User: What is the target, and where is the site?

Expert: It is a thioredoxin family protein from a Thermoplasmatota archaeon. The site combines hydrophobic side chains on helices and strands with polar loops and several positive charges.

User: Here is the target sequence: MNNTSKDHVSQITDESFRSFIKENNKVIVLCVRHNCPYCNQYLPIVSTIAQEMDDTSFAQINISKNKKTAKNLNIRIVPTLIIFQNGKVKKGIIGMKSKGTTEKEIRLAFANTFW

The starting nanobody is: QVQLVETGGGLVQAGGSLRLSCATSGFSIRYALLGWYRQAPGKERELVASIISFDDTNYADSVKGRFTISRDNAKNTISLEMNSLKPDDTAVYYCNIKHPIYPGISNWGQGTQVTVSS

Predicted starting complex, target first:
């Protein structure tokens, strides 16, 4: 496979957010802002996890540019990683975490079949 | 600050109907888990109905087919339409918002009394 570039974390907006979470079973959304050092450190970690989780759709959203989604999710702190399954918020991970902690939290959230 | 105010309770004859409303402010309800609970004297508070993203609803068996939960995201309101009321539905009814991202900010209203006479 000749793969010179691979985007494992989609960019989404106020216009694409709803369809992204509705049309994909397992979804991870990383909320970020411009000029956010912890977001810049976390995105590569999340991208690595996205390469390893084939069954899960990963996206990022800039909540400064996408204020409707930020308001609807009540997001104030970045980075925040939100775990969706079947269109429902399962859990949020507030702040940057290690790769291992992030993976563990995601897998536990998907293993829980309630809410 | 997040506030919830329940209205619509009262005294009603068995077989009658009531519509409860919960006005919310300070918080978007669009992706939150929203619920109506009730507590009768001497009993624990129990879930009556819940609603979450894309209008996915759940009902206690005792109210299925008689009660309908709904929400209006633009007005930030949650409603419970109660039909075919029975004396066993007598309780204080509470609305509740639970936030999966911020579990420490779950909120309750002060409740509204529903009394169903035989």
């Amino acid at each position: 496979m000749n793969n010179t570039s691979k985007d494992h974390v989609s960019q989404i907006t106020d216009e694409s957010f709803r369809s992204f979470i509705k049309e994909n079973n397992k979804v991870i959304v990383l909320c970020v802002r411009h000029n956010c050092p912890y977001c810049n450190q976390y995105l590569p970690i999340v991208s690595t996890i996205a390469q390893e989780m084939d069954d899960t759709s990963f996206a990022q959203i800039n909540i400064s540019k996408n204020k409707k989604t930020a308001k609807n999710l009540n997001i104030r702190i970045v980075p925040t990683l939100i775990i969706f399954q079947n269109g429902k918020v399962k859990k949020g991970i507030i702040g940057m975490k290690s790769k291992g902690t992030t993976e563990k939290e995601i897998r536990l959230a998907f293993a829980n079949t309630f809410w | 600050q997040v506030q919830l105010v329940e209205t619509g309770g009262g005294l009603v004859q068995a077989g009658g109907s009531l519509r409860l409303s919960c006005a919310t402010s300070g918080f978007s309800i669009r992706y939150a888990l929203l619920g109506w609970y009730r507590q009768a004297p001497g009993k624990e508070r129990e879930l009556v109905a819940s609603i979450i993203s894309f209008d996915d609803t759940n009902y206690a068996d005792s109210v299925k087919g008689r009660f309908t939960i709904s929400r209006d995201n633009a007005k930030n309101t949650i409603s419970l339409e109660m039909n075919s009321l029975k004396p066993d539905d007598t309780a204080v009814y509470y609305c509740n918002i639970k936030h999966p991202i911020y579990p420490g900010i779950s909120n309750w209203g002060q409740g509204t009394q529903v009394t169903v006479s035989s």

How should I read the comparisons?

Expert: All structures and binding effects here come from calculation, not experiment. Each variant is built on, and compared with, the running best. Mutations are always in the nanobody, and numbering is sequential along each chain.

User: What do Y31F and S53G do?

Expert: The pair is predicted to bind better and becomes the running best. In CDR1, F31 gives up target I21 but gains F84 and V89, a hydrophobic pocket that may suit a ring without a hydroxyl. In CDR2, G53 loses serine's hydrogen bond to the target G87 backbone. Neither mutation is tested alone.

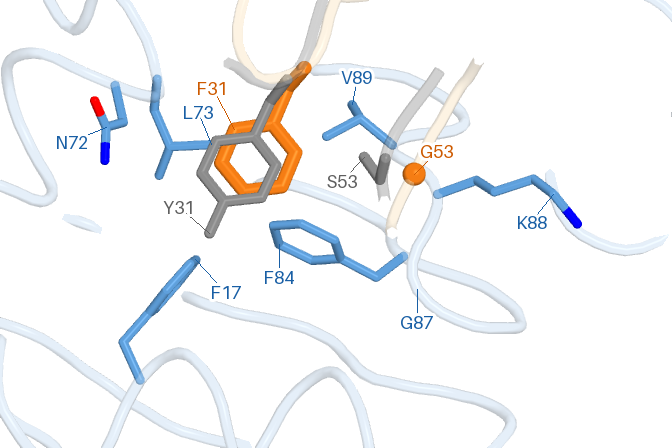
Y31F and S53G near target F17, F84, G87 and V89, with old side chains gray, new ones orange and target residues blue. Only one of the repeated predictions is pictured each time, with dashes for its possible hydrogen bonds; the description keeps to bonds found in a majority of the models.

User: How about R30E, L33I and I52Y?

Expert: The calculation disfavors them. E30 forms a salt bridge with target R18, and Y52 adds contacts with target W115 and V89. However, nanobody F31 loses target V89 and F54 loses R18, which may outweigh those gains.

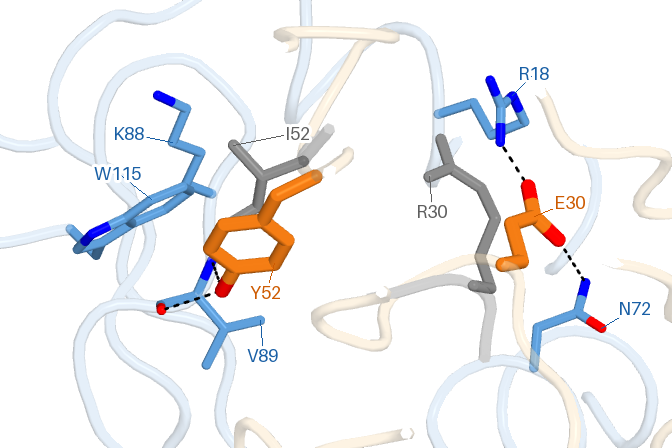
I52Y and R30E with target R18, N72, K88, V89 and W115.

User: And I52D, K98D and Y102L?

Expert: Predicted binding is far worse. No reliable complex emerges, so new contacts cannot be read. Previously, I52 lay against target K88, while Y102 in CDR3 touched N74 and I94.

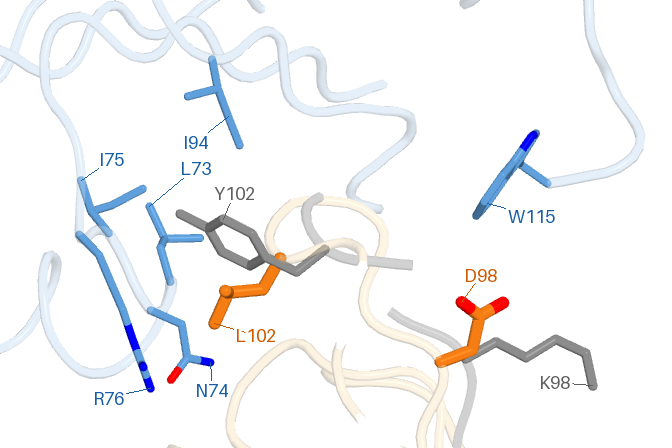
Y102L and K98D with target N74, I94 and W115.

User: What about F54Y, Y102W and I105T?

Expert: The prediction is essentially unchanged, and the running best stays. Y54 loses target G87, while W102 adds I75 and a hydrogen bond to the L73 backbone. These effects may cancel. Position 105 makes no lasting contact either way.

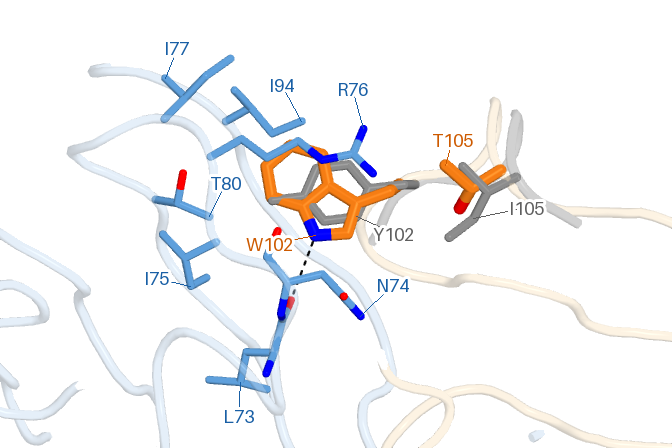
Y102W and I105T with target L73, N74, I75 and I94.

User: What happens with S28G, I101A and I105L?

Expert: They are strongly disfavored by the calculation, and the placement becomes uncertain. I101 had filled a hydrophobic patch at target I82, V89 and G92, for which alanine may be too small. But S28, which rested on N72, changes too.

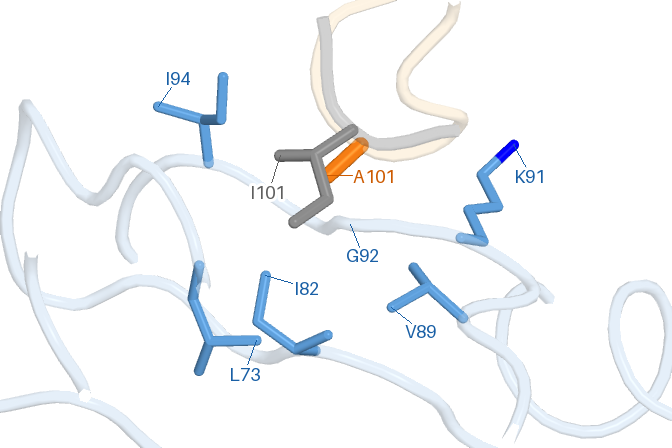
I101A with target I82, V89 and G92.

User: And I52Y alone?

Expert: It is predicted to bind worse. Tyrosine keeps isoleucine's contact with target K88, reaches W115 and hydrogen-bonds to the V89 backbone, so the contacts don't explain the decline.

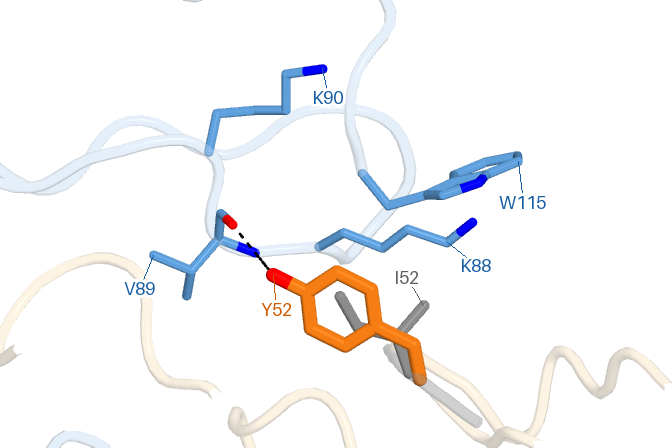
I52Y with target K88, V89 and W115.

User: What about L33I alone?

Expert: The calculation disfavors it. Neither side chain consistently touches the target here, but nanobody F31 and I101 both lose target V89. Isoleucine's branching may shift the neighboring loops.

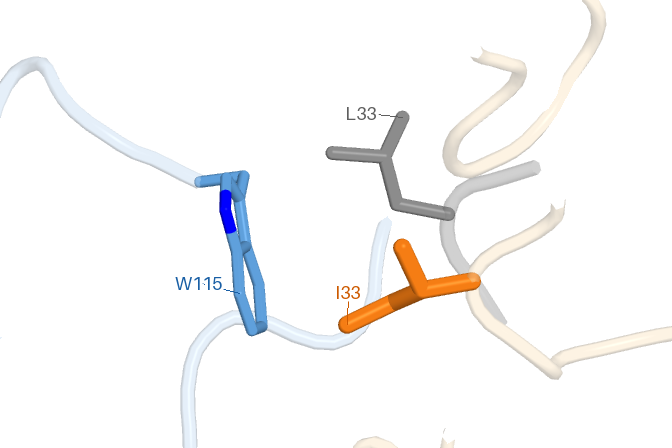
L33I with target W115.

User: How do I52Y, N58K and G104S fare?

Expert: This variant is favored by the calculation and becomes the running best. Y52 makes the same contacts as when introduced alone, and K58 in CDR2 adds packing against target W115. S104 has no stable contact. Since I52Y alone is disfavored, one or both partners seem to matter, perhaps through lysine's long chain lying against the tryptophan ring.

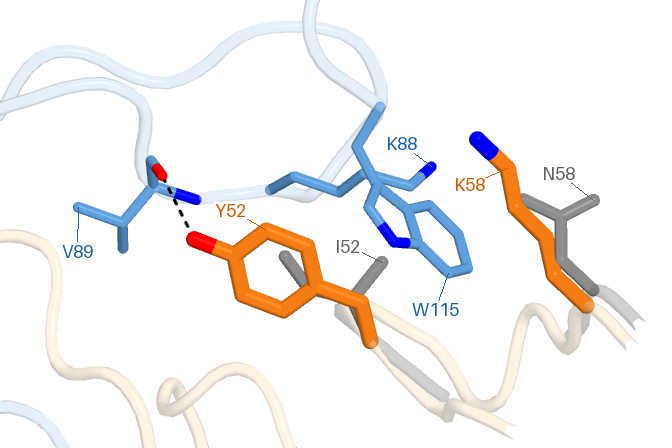
I52Y and N58K with target K88, V89 and W115.

User: What do D56Y and I101V do?

Expert: They are predicted to bind much worse. Y56 hydrogen-bonds to the target N86 backbone but gives up aspartate's salt bridge with K88. The shorter V101 gains I75 while losing V89 and I94. Either loss could be responsible.

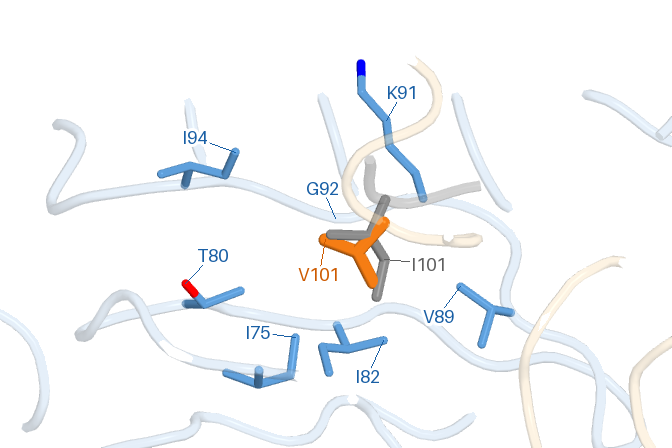
I101V with target I75, I82, V89 and I94.

User: And F54Y by itself?

Expert: The calculation strongly disfavors it. The CDR2 ring still meets target R18, I21 and K22 but loses G87, perhaps because the hydroxyl fits poorly. The earlier neutral variant containing F54Y had other mutations and a different background, which may have masked the cost.

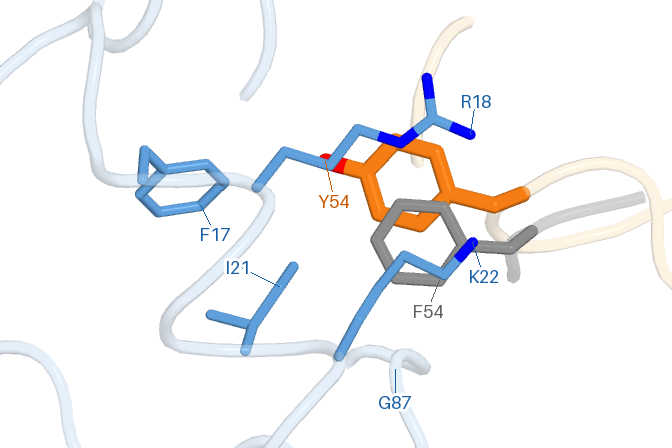
F54Y with target R18, I21, K22 and G87.

User: What about F27Q?

Expert: Predicted binding is far worse. F27 only grazes target N74, yet with glutamine, nanobody S28 and H99 lose their hydrogen bonds to N74 and F31 loses V89. The ring may help hold CDR1 in shape.

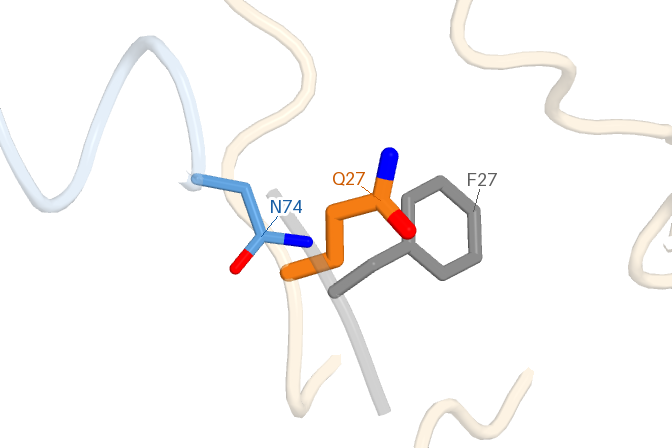
F27Q with target N74.

User: How does Y52D fare?

Expert: It is heavily disfavored by the calculation. Aspartate gains a salt bridge with target K88 but loses tyrosine's W115 packing and V89 backbone bond, while nanobody F31 loses F84. An extra charge pair apparently cannot replace those contacts.

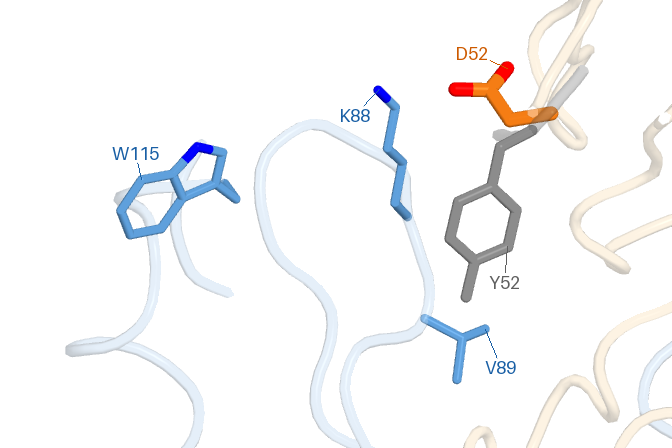
Y52D with target K88, V89 and W115.

User: And F31Y, Y52G and G53I?

Expert: This combination is predicted to bind far worse. Y31 misses target F84 and V89, G52 loses tyrosine's contacts, and nanobody K58 leaves W115. I53 gains G87 packing and a backbone hydrogen bond to R18, evidently too little to compensate.

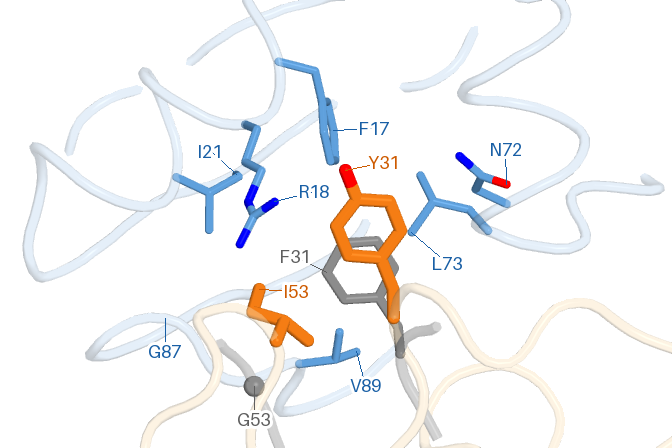
F31Y and G53I with target F17, R18, G87 and V89.

User: What happens with R30Y, I51M and F54R?

Expert: The calculation strongly disfavors the set. Y30 hydrogen-bonds to target R18, and M51 loses a faint W115 contact. R54 abandons phenylalanine's packing and puts a positive charge beside R18, a plausible cause that isn't isolated.

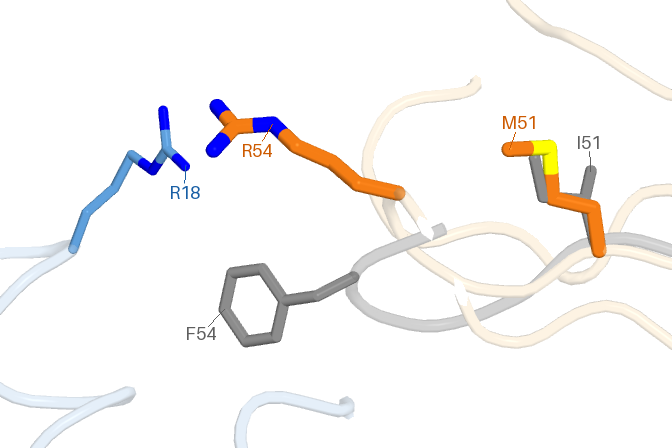
F54R and I51M with target R18, with the old binder overlaid on the new pose.

User: How about R30H and D56W?

Expert: They are predicted to bind much worse. H30 keeps target N72 and removes the like-charge pairing with R18. W56 still touches K88 but cannot form a salt bridge. Both variants replacing D56 lose that bridge, suggesting it matters, though each carries another mutation.

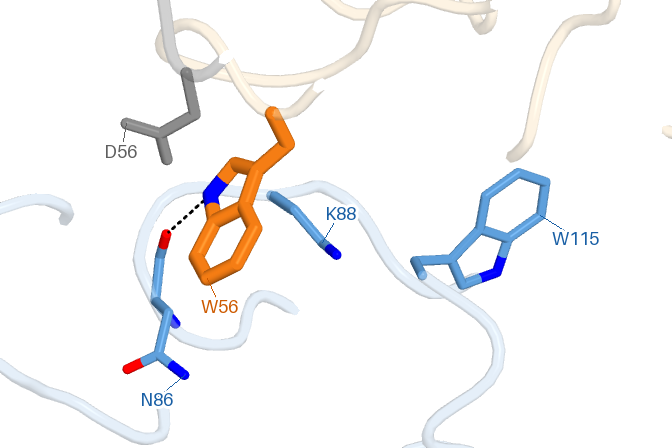
D56W with target N86, K88 and W115.

User: What does H99S do?

Expert: The calculation favors it, making it the running best. This CDR3 position loses its hydrogen bond to target N74, while nanobody F27 packs more fully against N74. The smaller serine may relieve crowding there.

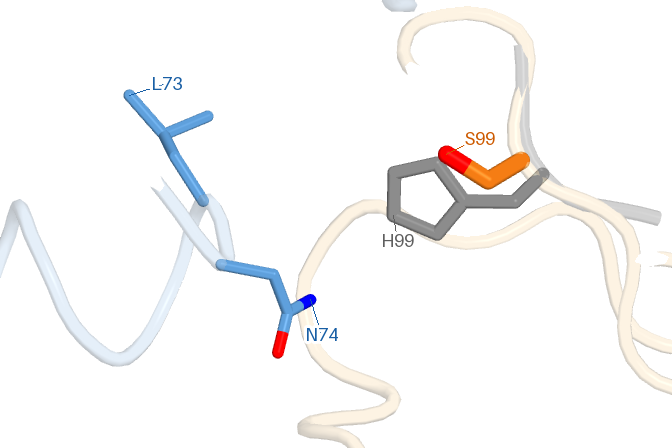
H99S with target L73 and N74.

User: And K58N with Y102L?

Expert: Predicted binding is far worse. N58 loses lysine's packing on target W115 and its hydrogen bond to the F114 backbone. L102 only brushes N74, whereas tyrosine hydrogen-bonds to the N74 and R76 backbones. Both ends of the interface lose contacts, so either mutation could be responsible.

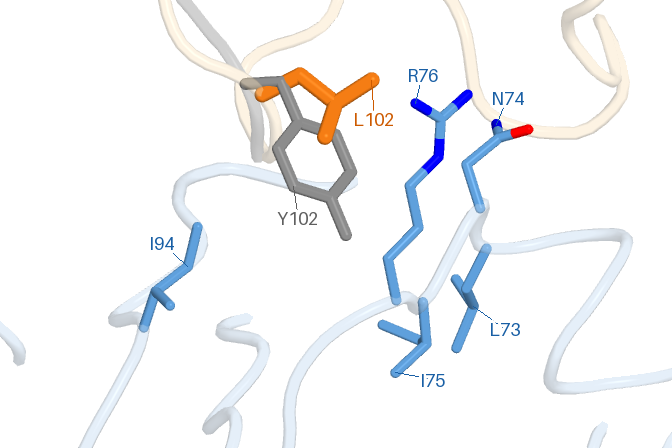
Y102L with target N74 and R76.

User: Which design comes out ahead overall?

Expert: The one carrying Y31F, I52Y, S53G, N58K, H99S and G104S. It is predicted to bind far better than the start, with a confidently modelled interface.

Its sequence is: QVQLVETGGGLVQAGGSLRLSCATSGFSIRFALLGWYRQAPGKERELVASIYGFDDTKYADSVKGRFTISRDNAKNTISLEMNSLKPDDTAVYYCNIKSPIYPSISNWGQGTQVTVSS

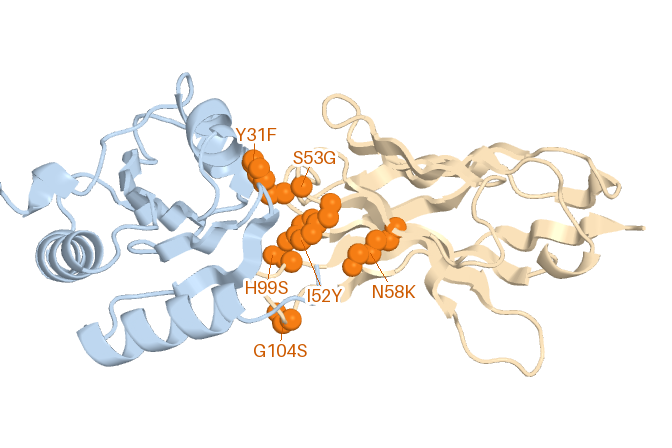
The whole final complex, with the target pale blue, the nanobody pale orange and side chains that differ from the start as orange spheres.

User: So what does this target want from a binder?

Expert: The predictions favor hydrophobic packing surrounded by a few well-placed polar contacts. Nanobody F31 fits among target F17, L73 and F84, F54 lies against R18, I21, K22 and G87, and I101 covers I82, V89 and G92.

Around target K88 and W115, they favor aromatic Y52, acidic D56 and long-chained K58 in combination, since tyrosine at 52 is not an improvement alone. Near target N74, they favor an aromatic residue at 102 that can hydrogen-bond to the backbone, a small serine at 99, and keeping F27.

The clearest things to avoid are the single mutations F27Q, L33I, Y52D and F54Y. Evidence from combined mutations also argues against shrinking I101, putting leucine at 102, replacing D56 with an aromatic residue or placing arginine at 54. A new hydrogen bond or salt bridge does not guarantee better predicted binding, especially when existing packing is lost.